# Reading a minibinder interface on thiamine diphosphokinase

The binder covers a surface that runs from the target's helical N-terminal segment to the edge of a neighboring β-sheet, mixing hydrophobic side chains with charged ones. The target is thiamine diphosphokinase from the Bacteroidota/Chlorobiota group, and the binder is a helical minibinder of 87 residues. All structures and binding changes here are computed predictions, not laboratory observations.

Target sequence: MRLSLQRNEIIFLALRQISDMKALIIANGKLPPQRIVRALVREADYIVCADGGANHARRLAITPDIIVGDFDSITTATKRFYKNVPHYPIADQNSTDLEKAIRFCIERKMGEANIIGAFGERLDHTTGSLGCFKKFRGEIVLRFIDKEAVVSLIVKKITMQTTIGEKISLIPLDRCEGVTTKHLKYAVRNGVLELGVQEGTSNVALANSVTVSVKKGTLLLYRFHGLGGRWQV

Starting binder: MDEKNIMMRLVLGYNRHKLPERVQDRALEYLREGDAERAYAVMYMHGITPEDFESPEFQDAVREVNGLLDRGDIEAVRRVLEAALRR

The two are predicted to dock like this:
Amino acid sequence: MRLSLQRNEIIFLALRQISDMKALIIANGKLPPQRIVRALVREADYIVCADGGANHARRLAITPDIIVGDFDSITTATKRFYKNVPHYPIADQNSTDLEKAIRFCIERKMGEANIIGAFGERLDHTTGSLGCFKKFRGEIVLRFIDKEAVVSLIVKKITMQTTIGEKISLIPLDRCEGVTTKHLKYAVRNGVLELGVQEGTSNVALANSVTVSVKKGTLLLYRFHGLGGRWQV
Amino acid sequence: MDEKNIMMRLVLGYNRHKLPERVQDRALEYLREGDAERAYAVMYMHGITPEDFESPEFQDAVREVNGLLDRGDIEAVRRVLEAALRR
Repeated sequence: MRLSLQRNEIIFLALRQISDMKALIIANGKLPPQRIVRALVREADYIVCADGGANHARRLAITPDIIVGDFDSITTATKRFYKNVPHYPIADQNSTDLEKAIRFCIERKMGEANIIGAFGERLDHTTGSLGCFKKFRGEIVLRFIDKEAVVSLIVKKITMQTTIGEKISLIPLDRCEGVTTKHLKYAVRNGVLELGVQEGTSNVALANSVTVSVKKGTLLLYRFHGLGGRWQV
Repeated sequence: MDEKNIMMRLVLGYNRHKLPERVQDRALEYLREGDAERAYAVMYMHGITPEDFESPEFQDAVREVNGLLDRGDIEAVRRVLEAALRR
């Protein structure tokens, strides 16, 4: 008999591949251009709305797989519209709805999450959202996609395919030591980047491959949409 | 098309009513790329469990396909898979 899978083989197949699954988290802040949102939805294996992010999903005709949070920003109309979507209430007052959505993805063993709507009208929420890179370091790969750029964490070293002239910023959330760049206009050679001391904003790719490494600290990579941004290449 | 791919096409067809359309499309995308393991992982994340492989209706479909495979009737296998995916 050719088709035969035992229960333990079935479980093993799923568990082995879940760490490669991509989540999309839709939070309540400002979204990137609709073209980018549609591309993110298309490649998502699982869609999570963080509270009022469900209002965005309804306007964009996106059906989430789950809605998480304390449900204080989701409208009554959106709750009614998604009555058949699972709602995962979390009473923890020490975490934001975005943090709850990220923890949900970690609990499901997902290896990465793309996050839209994390940067809102309020600066304090944006700062808290960026803090998630430190909080969940080593537990899940996060990418924040906003109106203009993709933000990610540099873990030791990244080599990226770039377009000559592509804008790139290096944003230290703390003291970053041993920073080395290759093929950036404003080079750093085993240097220090630190917020309020020396920052790596407004850099430019000089080649079709850029390398950035860091020995210590929380260094964010900001890649702007357009020329050689993620969605063009 | 290998045995895992055929099996996961049957699983998708017999369980599509439990899955959002987007998830069905995502699983089918993986299957067309020859990635039966990722196809099942995405279905599993949406509640398709080992118990769904044990239903009498699904097991009847598995037996039918195995009979066709034993006879080398690959075109009949394709027709059964297409019918399952239209459920």

Each trial makes substitutions in the running best, initially the starting binder, and is compared with it.

## Trial 1: R22N, R26K, H46I, E54D

Should you prioritize R22N, R26K, H46I and E54D when choosing binders to make?

Prediction: No, binding falls. In the running best, binder Arg22, Arg26 and Glu54 form salt bridges with target Asp65, Asp45 and Arg7, respectively, and binder His46 hydrogen-bonds to Asp65. The variant cannot be placed reliably. Altering four polar contacts may remove too much support, though no single substitution can be blamed.

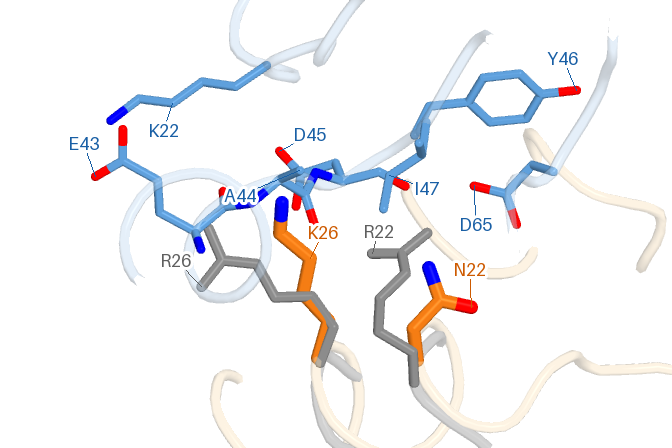
R22N and R26K overlaid on the earlier pose near target Asp45 and Asp65, with old side chains gray, new ones orange and target residues blue. Dashes in these pictures mark polar contacts in a single prediction; the text counts only contacts that most of the models share.

## Trial 2: R26F, Y30D, E51I, L69I

Would R26F, Y30D, E51I and L69I leave binding unaffected?

Prediction: No, it drops sharply, and no dependable binding geometry emerges. Binder Arg26 and Tyr30 both engage target Asp45. Phenylalanine cannot replace the salt bridge, and aspartate may repel that carboxylate. Isoleucine also removes the charge that pairs binder Glu51 with target Arg7.

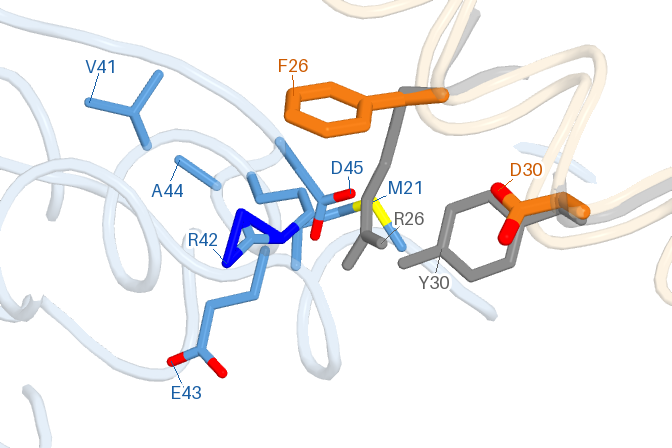
R26F and Y30D overlaid on the earlier pose near target Glu43 and Asp45.

## Trial 3: M7W, P50Y, F53S

Do M7W, P50Y and F53S mature affinity?

Prediction: No, they erode it. Binder Trp7 gains contact with target Ile10, but Ser53 gives up phenylalanine's packing there, and binder Tyr50 loses proline's contact with target Ile11. Poorer coverage of these isoleucines may outweigh the new hydrogen bonds from binder Glu3.

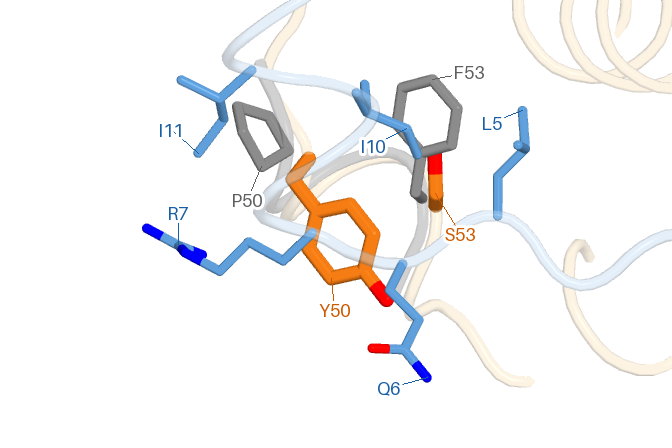
P50Y and F53S beside target Arg7, Ile10 and Ile11.

## Trial 4: R38Y, P50Y, E51W, N66V

Is binding diminished with R38Y, P50Y, E51W and N66V?

Prediction: Yes, greatly. Aromatic rings cannot keep the salt bridges from binder Arg38 to target Asp20 or from binder Glu51 to target Arg7. Valine lacks the amide of binder Asn66, which hydrogen-bonds to target Leu3's backbone. These losses are plausible causes, but the variant's placement is uncertain.

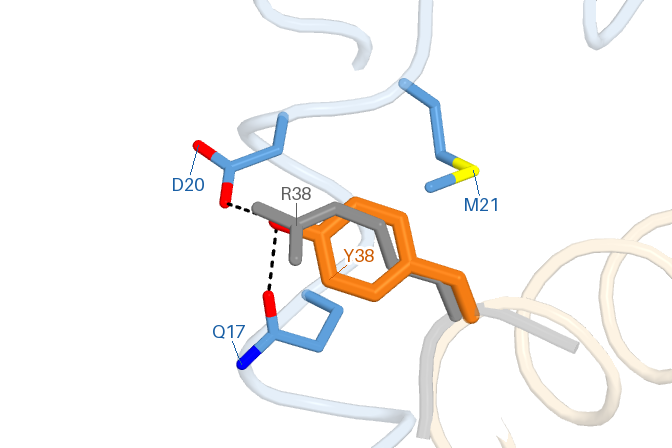
R38Y beside target Gln17, Asp20 and Met21.

## Trial 5: Y40E, V42L, N66F

Are Y40E, V42L and N66F likely to harm binding?

Prediction: Yes, they are likely harmful. The binder shifts, its Glu40 loses tyrosine's packing against target Ile10, and its Phe66 only grazes target Leu3, without the hydrogen bond. Binder Leu42 keeps valine's contact with target Asp45. A charge beside a hydrophobic patch and a weaker hold on Leu3 may both contribute.

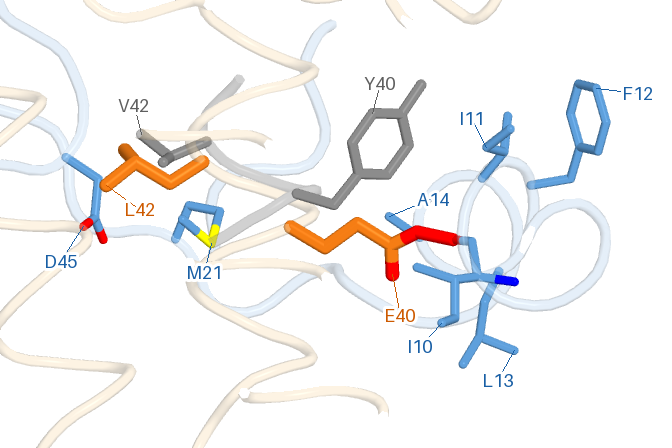
Y40E and V42L beside target Ile10, Ala14 and Asp45.

## Trial 6: E37I

What is the verdict on E37I: tighter, looser or the same?

Prediction: Tighter. Binder Glu37 forms a salt bridge with target Arg16 and a hydrogen bond with Gln17. Isoleucine surrenders both but keeps packing against target Leu13 and Gln17 and adds Ile10 and Ala14. This helix face appears to reward hydrophobic coverage over those polar bonds. E37I is carried forward.

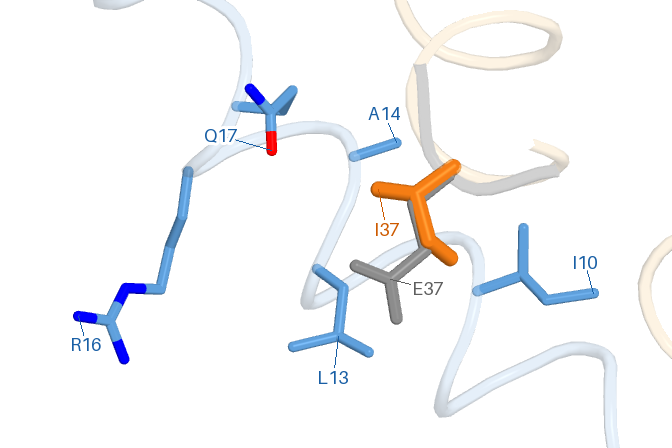
E37I beside target Ile10, Leu13, Ala14, Arg16 and Gln17.

## Trial 7: K4Q

Does K4Q deserve priority?

Prediction: No, binding falls. In the running best, binder Lys4 now forms a salt bridge with target Glu9, hydrogen-bonds to Gln6 and rests against Ile10. The shorter, neutral glutamine makes no lasting contact, suggesting that reach and positive charge matter here.

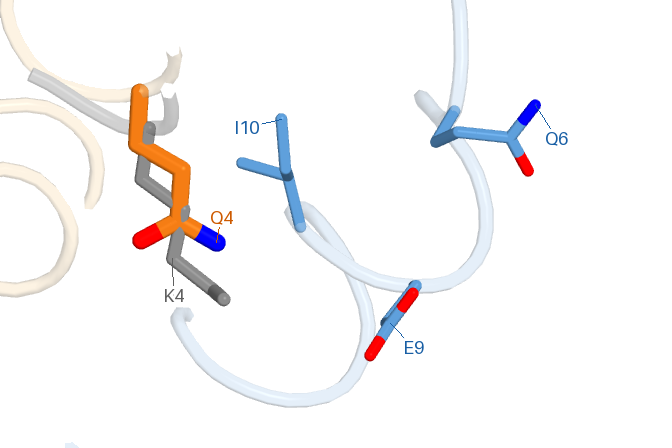
K4Q beside target Gln6, Glu9 and Ile10.

## Trial 8: E3I, I37Q, R38D, L69M

Is binding unaffected by E3I, I37Q, R38D and L69M?

Prediction: No, it drops. Binder Gln37 hydrogen-bonds to target Gln17 but loses Ile10 and Ala14, while binder Asp38 puts a negative charge near target Asp20. The bridge from binder Lys4 to target Glu9 also disappears. Lost packing and less favorable charges probably share the blame.

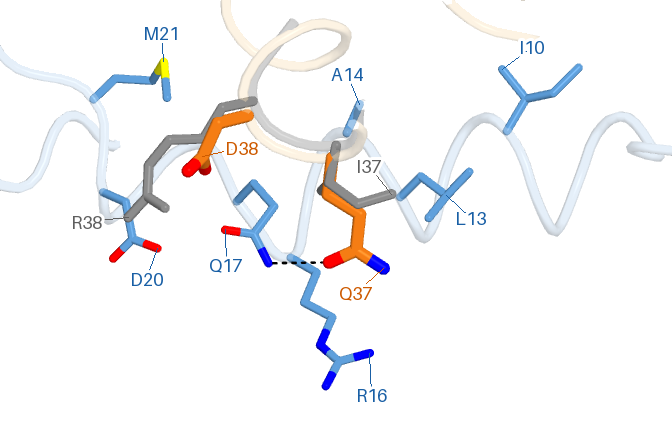
I37Q and R38D beside target Ile10, Ala14, Gln17 and Asp20.

## Trial 9: M45K

Is M45K an affinity-maturing substitution?

Prediction: No, it erodes affinity severely. Binder Met45 nestles among target Ile18, Met21, Tyr46 and Met110. The variant has no trustworthy docked position, but the cost of burying lysine's charge in this hydrophobic pocket is a likely explanation.

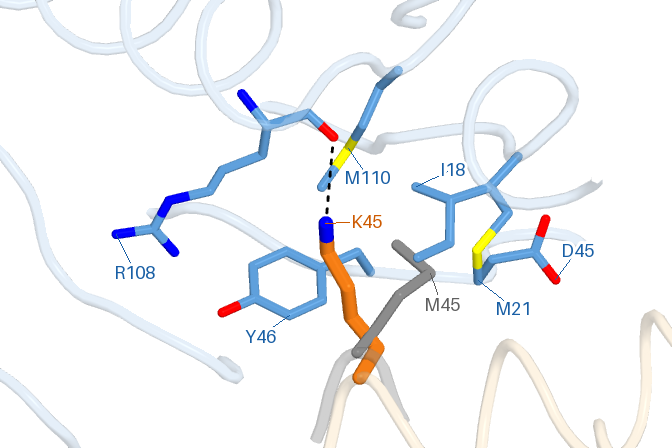
M45K beside target Ile18, Met21, Tyr46 and Met110.

## Trial 10: Y40V, V42L, Y44F, M45L

Do Y40V, V42L, Y44F and M45L diminish binding?

Prediction: No, they enhance it. All four lie on the binder's third helix. Val40 retains only target Ala14, while binder Phe44 covers target Ile11, Ala14 and Leu15, where tyrosine touches Leu15 and Ile18. Binder Leu42 stays against target Asp45, and binder Leu45 takes over methionine's pocket. The hydrophobic face may fit better as a whole, and all four are carried forward.

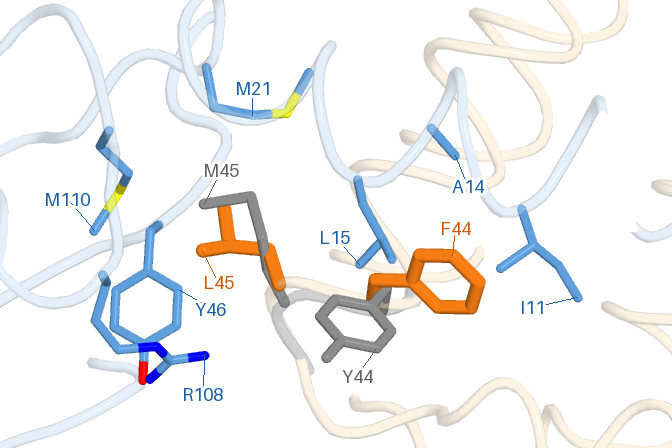
M45L and Y44F beside target Ile11, Leu15, Met21 and Tyr46.

## Trial 11: R38I

Is R38I likely to hurt binding?

Prediction: Yes, badly. Binder Arg38 hydrogen-bonds to target Asp20's backbone and lies against Met21, whereas isoleucine touches only target Gln17. Unlike its neighbor at 37, this position seems to need a long hydrogen-bond donor.

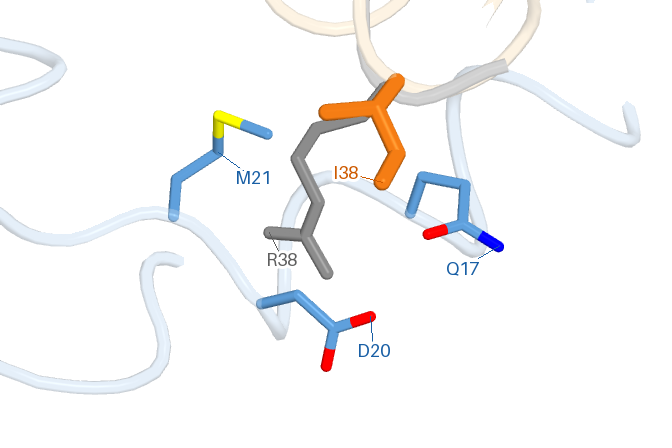
R38I beside target Gln17, Asp20 and Met21.

## Trial 12: M7L, L45M, R63D, L69Q

Do M7L, L45M, R63D and L69Q make binding tighter, looser or the same?

Prediction: About the same, so the running best stays. Binder Met45 fills much the same pocket as leucine and keeps the backbone hydrogen bond to target Arg108, suggesting that either suits it. Binder Leu7 loses target Ile10, and binder Gln69 merely brushes target Leu3, at little apparent net cost. Position 63 makes no persistent contact either way.

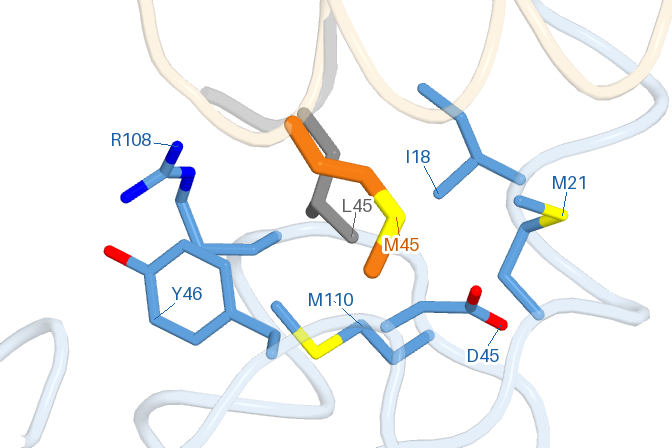
L45M beside target Ile18, Met21, Tyr46 and Met110.

## Trial 13: R38H, V40I, A41T, L45V

Should you prioritize R38H, V40I, A41T and L45V?

Prediction: No, binding falls steeply. Binder His38 lacks arginine's hydrogen bond to target Asp20, and the short binder Val45 no longer reaches target Met21 or Met110. Binder Ile40 adds target Leu13, and binder Thr41 hydrogen-bonds to target Ala14's backbone, but these gains apparently cannot compensate.

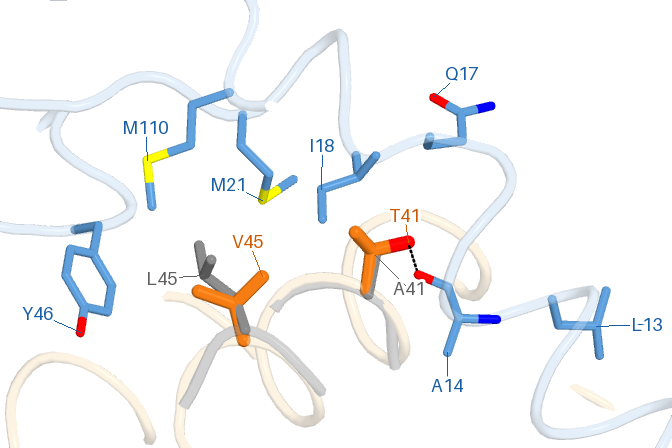
L45V and A41T beside target Ala14, Ile18, Met21 and Tyr46.

## Trial 14: R26Y, L45Y, F53V, N66K

Would binding be unchanged by R26Y, L45Y, F53V and N66K?

Prediction: No, it drops heavily. Tyrosine cannot reproduce binder Arg26's salt bridge to target Asp45, and at binder position 45 it may crowd the pocket. Binder Phe53's packing against target Ile11 and binder Asn66's bond to target Leu3 are also at risk. Without a reliable model of the complex, these explanations remain tentative.

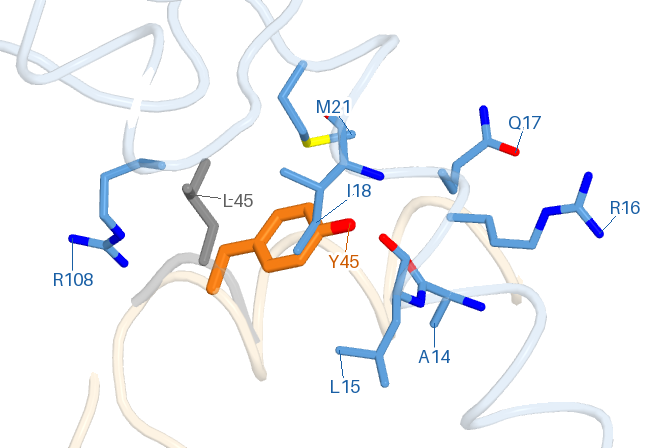
L45Y overlaid on the earlier pose near target Ile18, Met21 and Arg108.

## Trial 15: A41I

Does A41I mature affinity?

Prediction: No, it erodes it. Binder Ala41 sits against target Ala14, Gln17 and Met21. Isoleucine keeps these and adds Ile18, but binder Lys4 and Ile37 both lose target Ile10. The extra bulk may disturb how the helices sit together, so a local gain costs contacts elsewhere.

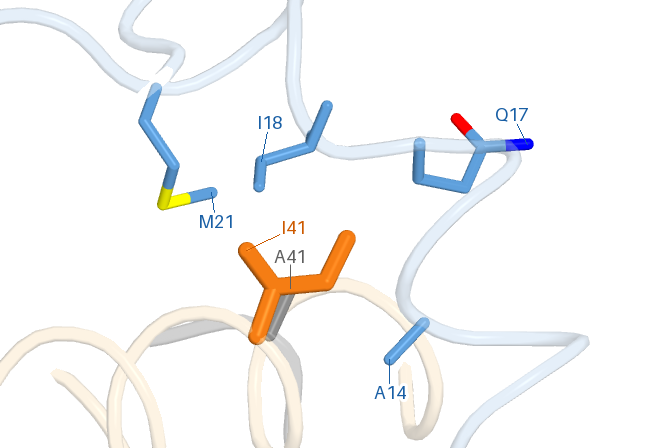
A41I beside target Ala14, Gln17, Ile18 and Met21.

## Trial 16: K4R, N5Q, M8A

Is binding diminished with K4R, N5Q and M8A?

Prediction: No, it is greatly enhanced. In the running best, binder Lys4 touches only target Ile10. Arginine keeps that contact and restores a salt bridge to target Glu9. Binder Ala8 gives up methionine's contact with Ile10, which binder Val40 now reaches, and position 5 remains without a stable partner. The bridge is a plausible contributor, although its effect is not isolated. All three are carried forward.

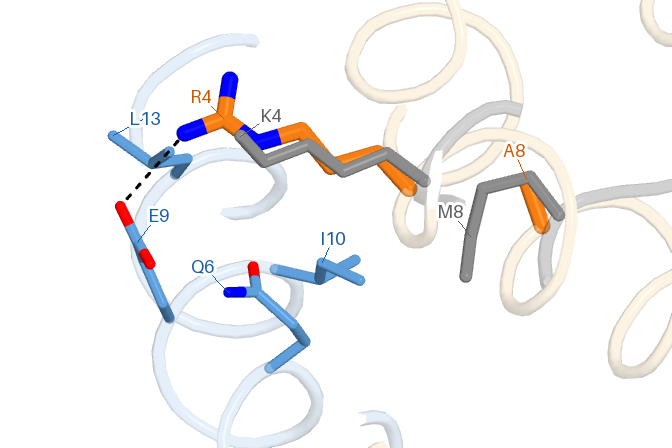
K4R and M8A beside target Glu9 and Ile10.

## Trial 17: A41K

Is A41K likely to be harmful to binding?

Prediction: Yes, very harmful. Binder Lys41 gains a salt bridge with target Asp20 but loses alanine's contact with Gln17. Binder Ile37 and Arg38 lose that target residue too, and Ile37 also leaves target Ala14. Again, a larger side chain seems to disrupt close packing.

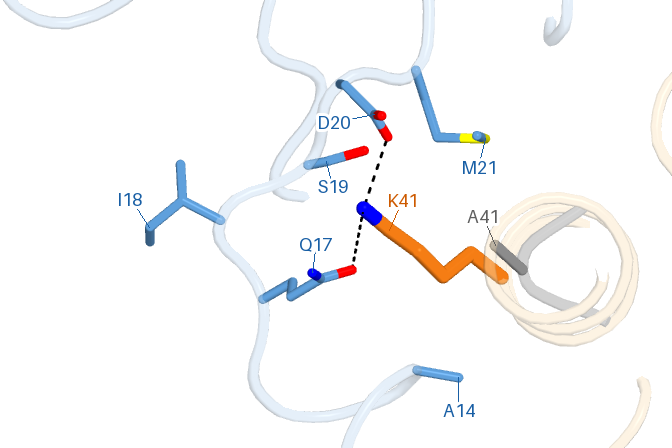
A41K beside target Ala14, Gln17, Asp20 and Met21.

## Trial 18: H46E

What is the verdict on H46E: tighter, looser or the same?

Prediction: Much looser. Binder His46 hydrogen-bonds to target Asp45's backbone and rests against Tyr46 and Asp65. Glutamate loses these contacts and brings a like charge close to Asp65. Repulsion may also explain why binder Arg22 and Arg26 each lose a hydrogen bond to the target backbone.

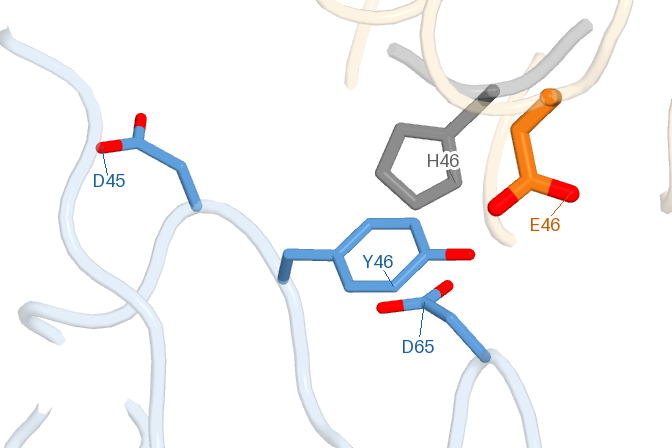
H46E beside target Asp45, Tyr46 and Asp65.

## What this target wants from a binder

The overall best comes from trial 16 and carries K4R, N5Q, M8A, E37I, Y40V, V42L, Y44F and M45L. It is predicted to bind far better than the starting binder, through a confidently modelled interface.

Final binder: MDERQIMARLVLGYNRHKLPERVQDRALEYLREGDAIRAVALMFLHGITPEDFESPEFQDAVREVNGLLDRGDIEAVRRVLEAALRR

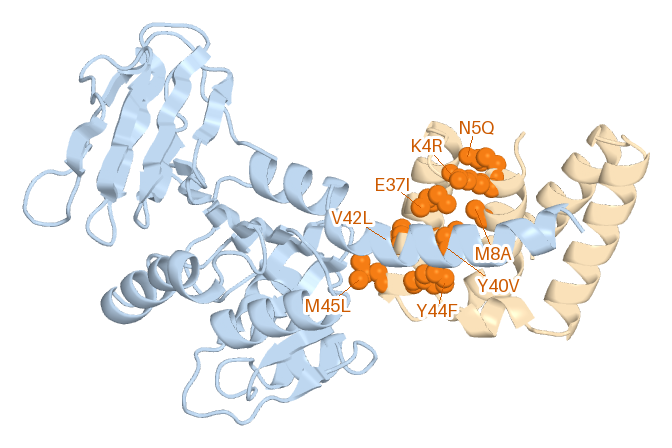
The whole final complex, with the target pale blue, the binder pale orange and side chains that differ from the start as orange spheres.

The predictions favor a hydrophobic face on the binder's third helix: isoleucine at 37, a small alanine at 41, and leucine or methionine at 45 in the pocket lined by target Met21, Tyr46 and Met110. Binder Val40, Leu42 and Phe44 are favored as a group with Leu45. Toward the target's N terminus, binder Phe53 covers target Ile11, while binder Met7 and Asn66 hold target Leu3.

Around this core, they favor positive charges and hydrogen-bond donors. Binder Arg4 pairs with target Glu9, binder Arg38 reaches target Asp20's backbone, and binder Arg22, Arg26, Tyr30 and His46 meet the acidic patch of target Asp45 and Asp65.

They disfavor acidic residues at binder positions 38 and 46, shortening Arg38, added bulk at 41, and lysine in the pocket at 45.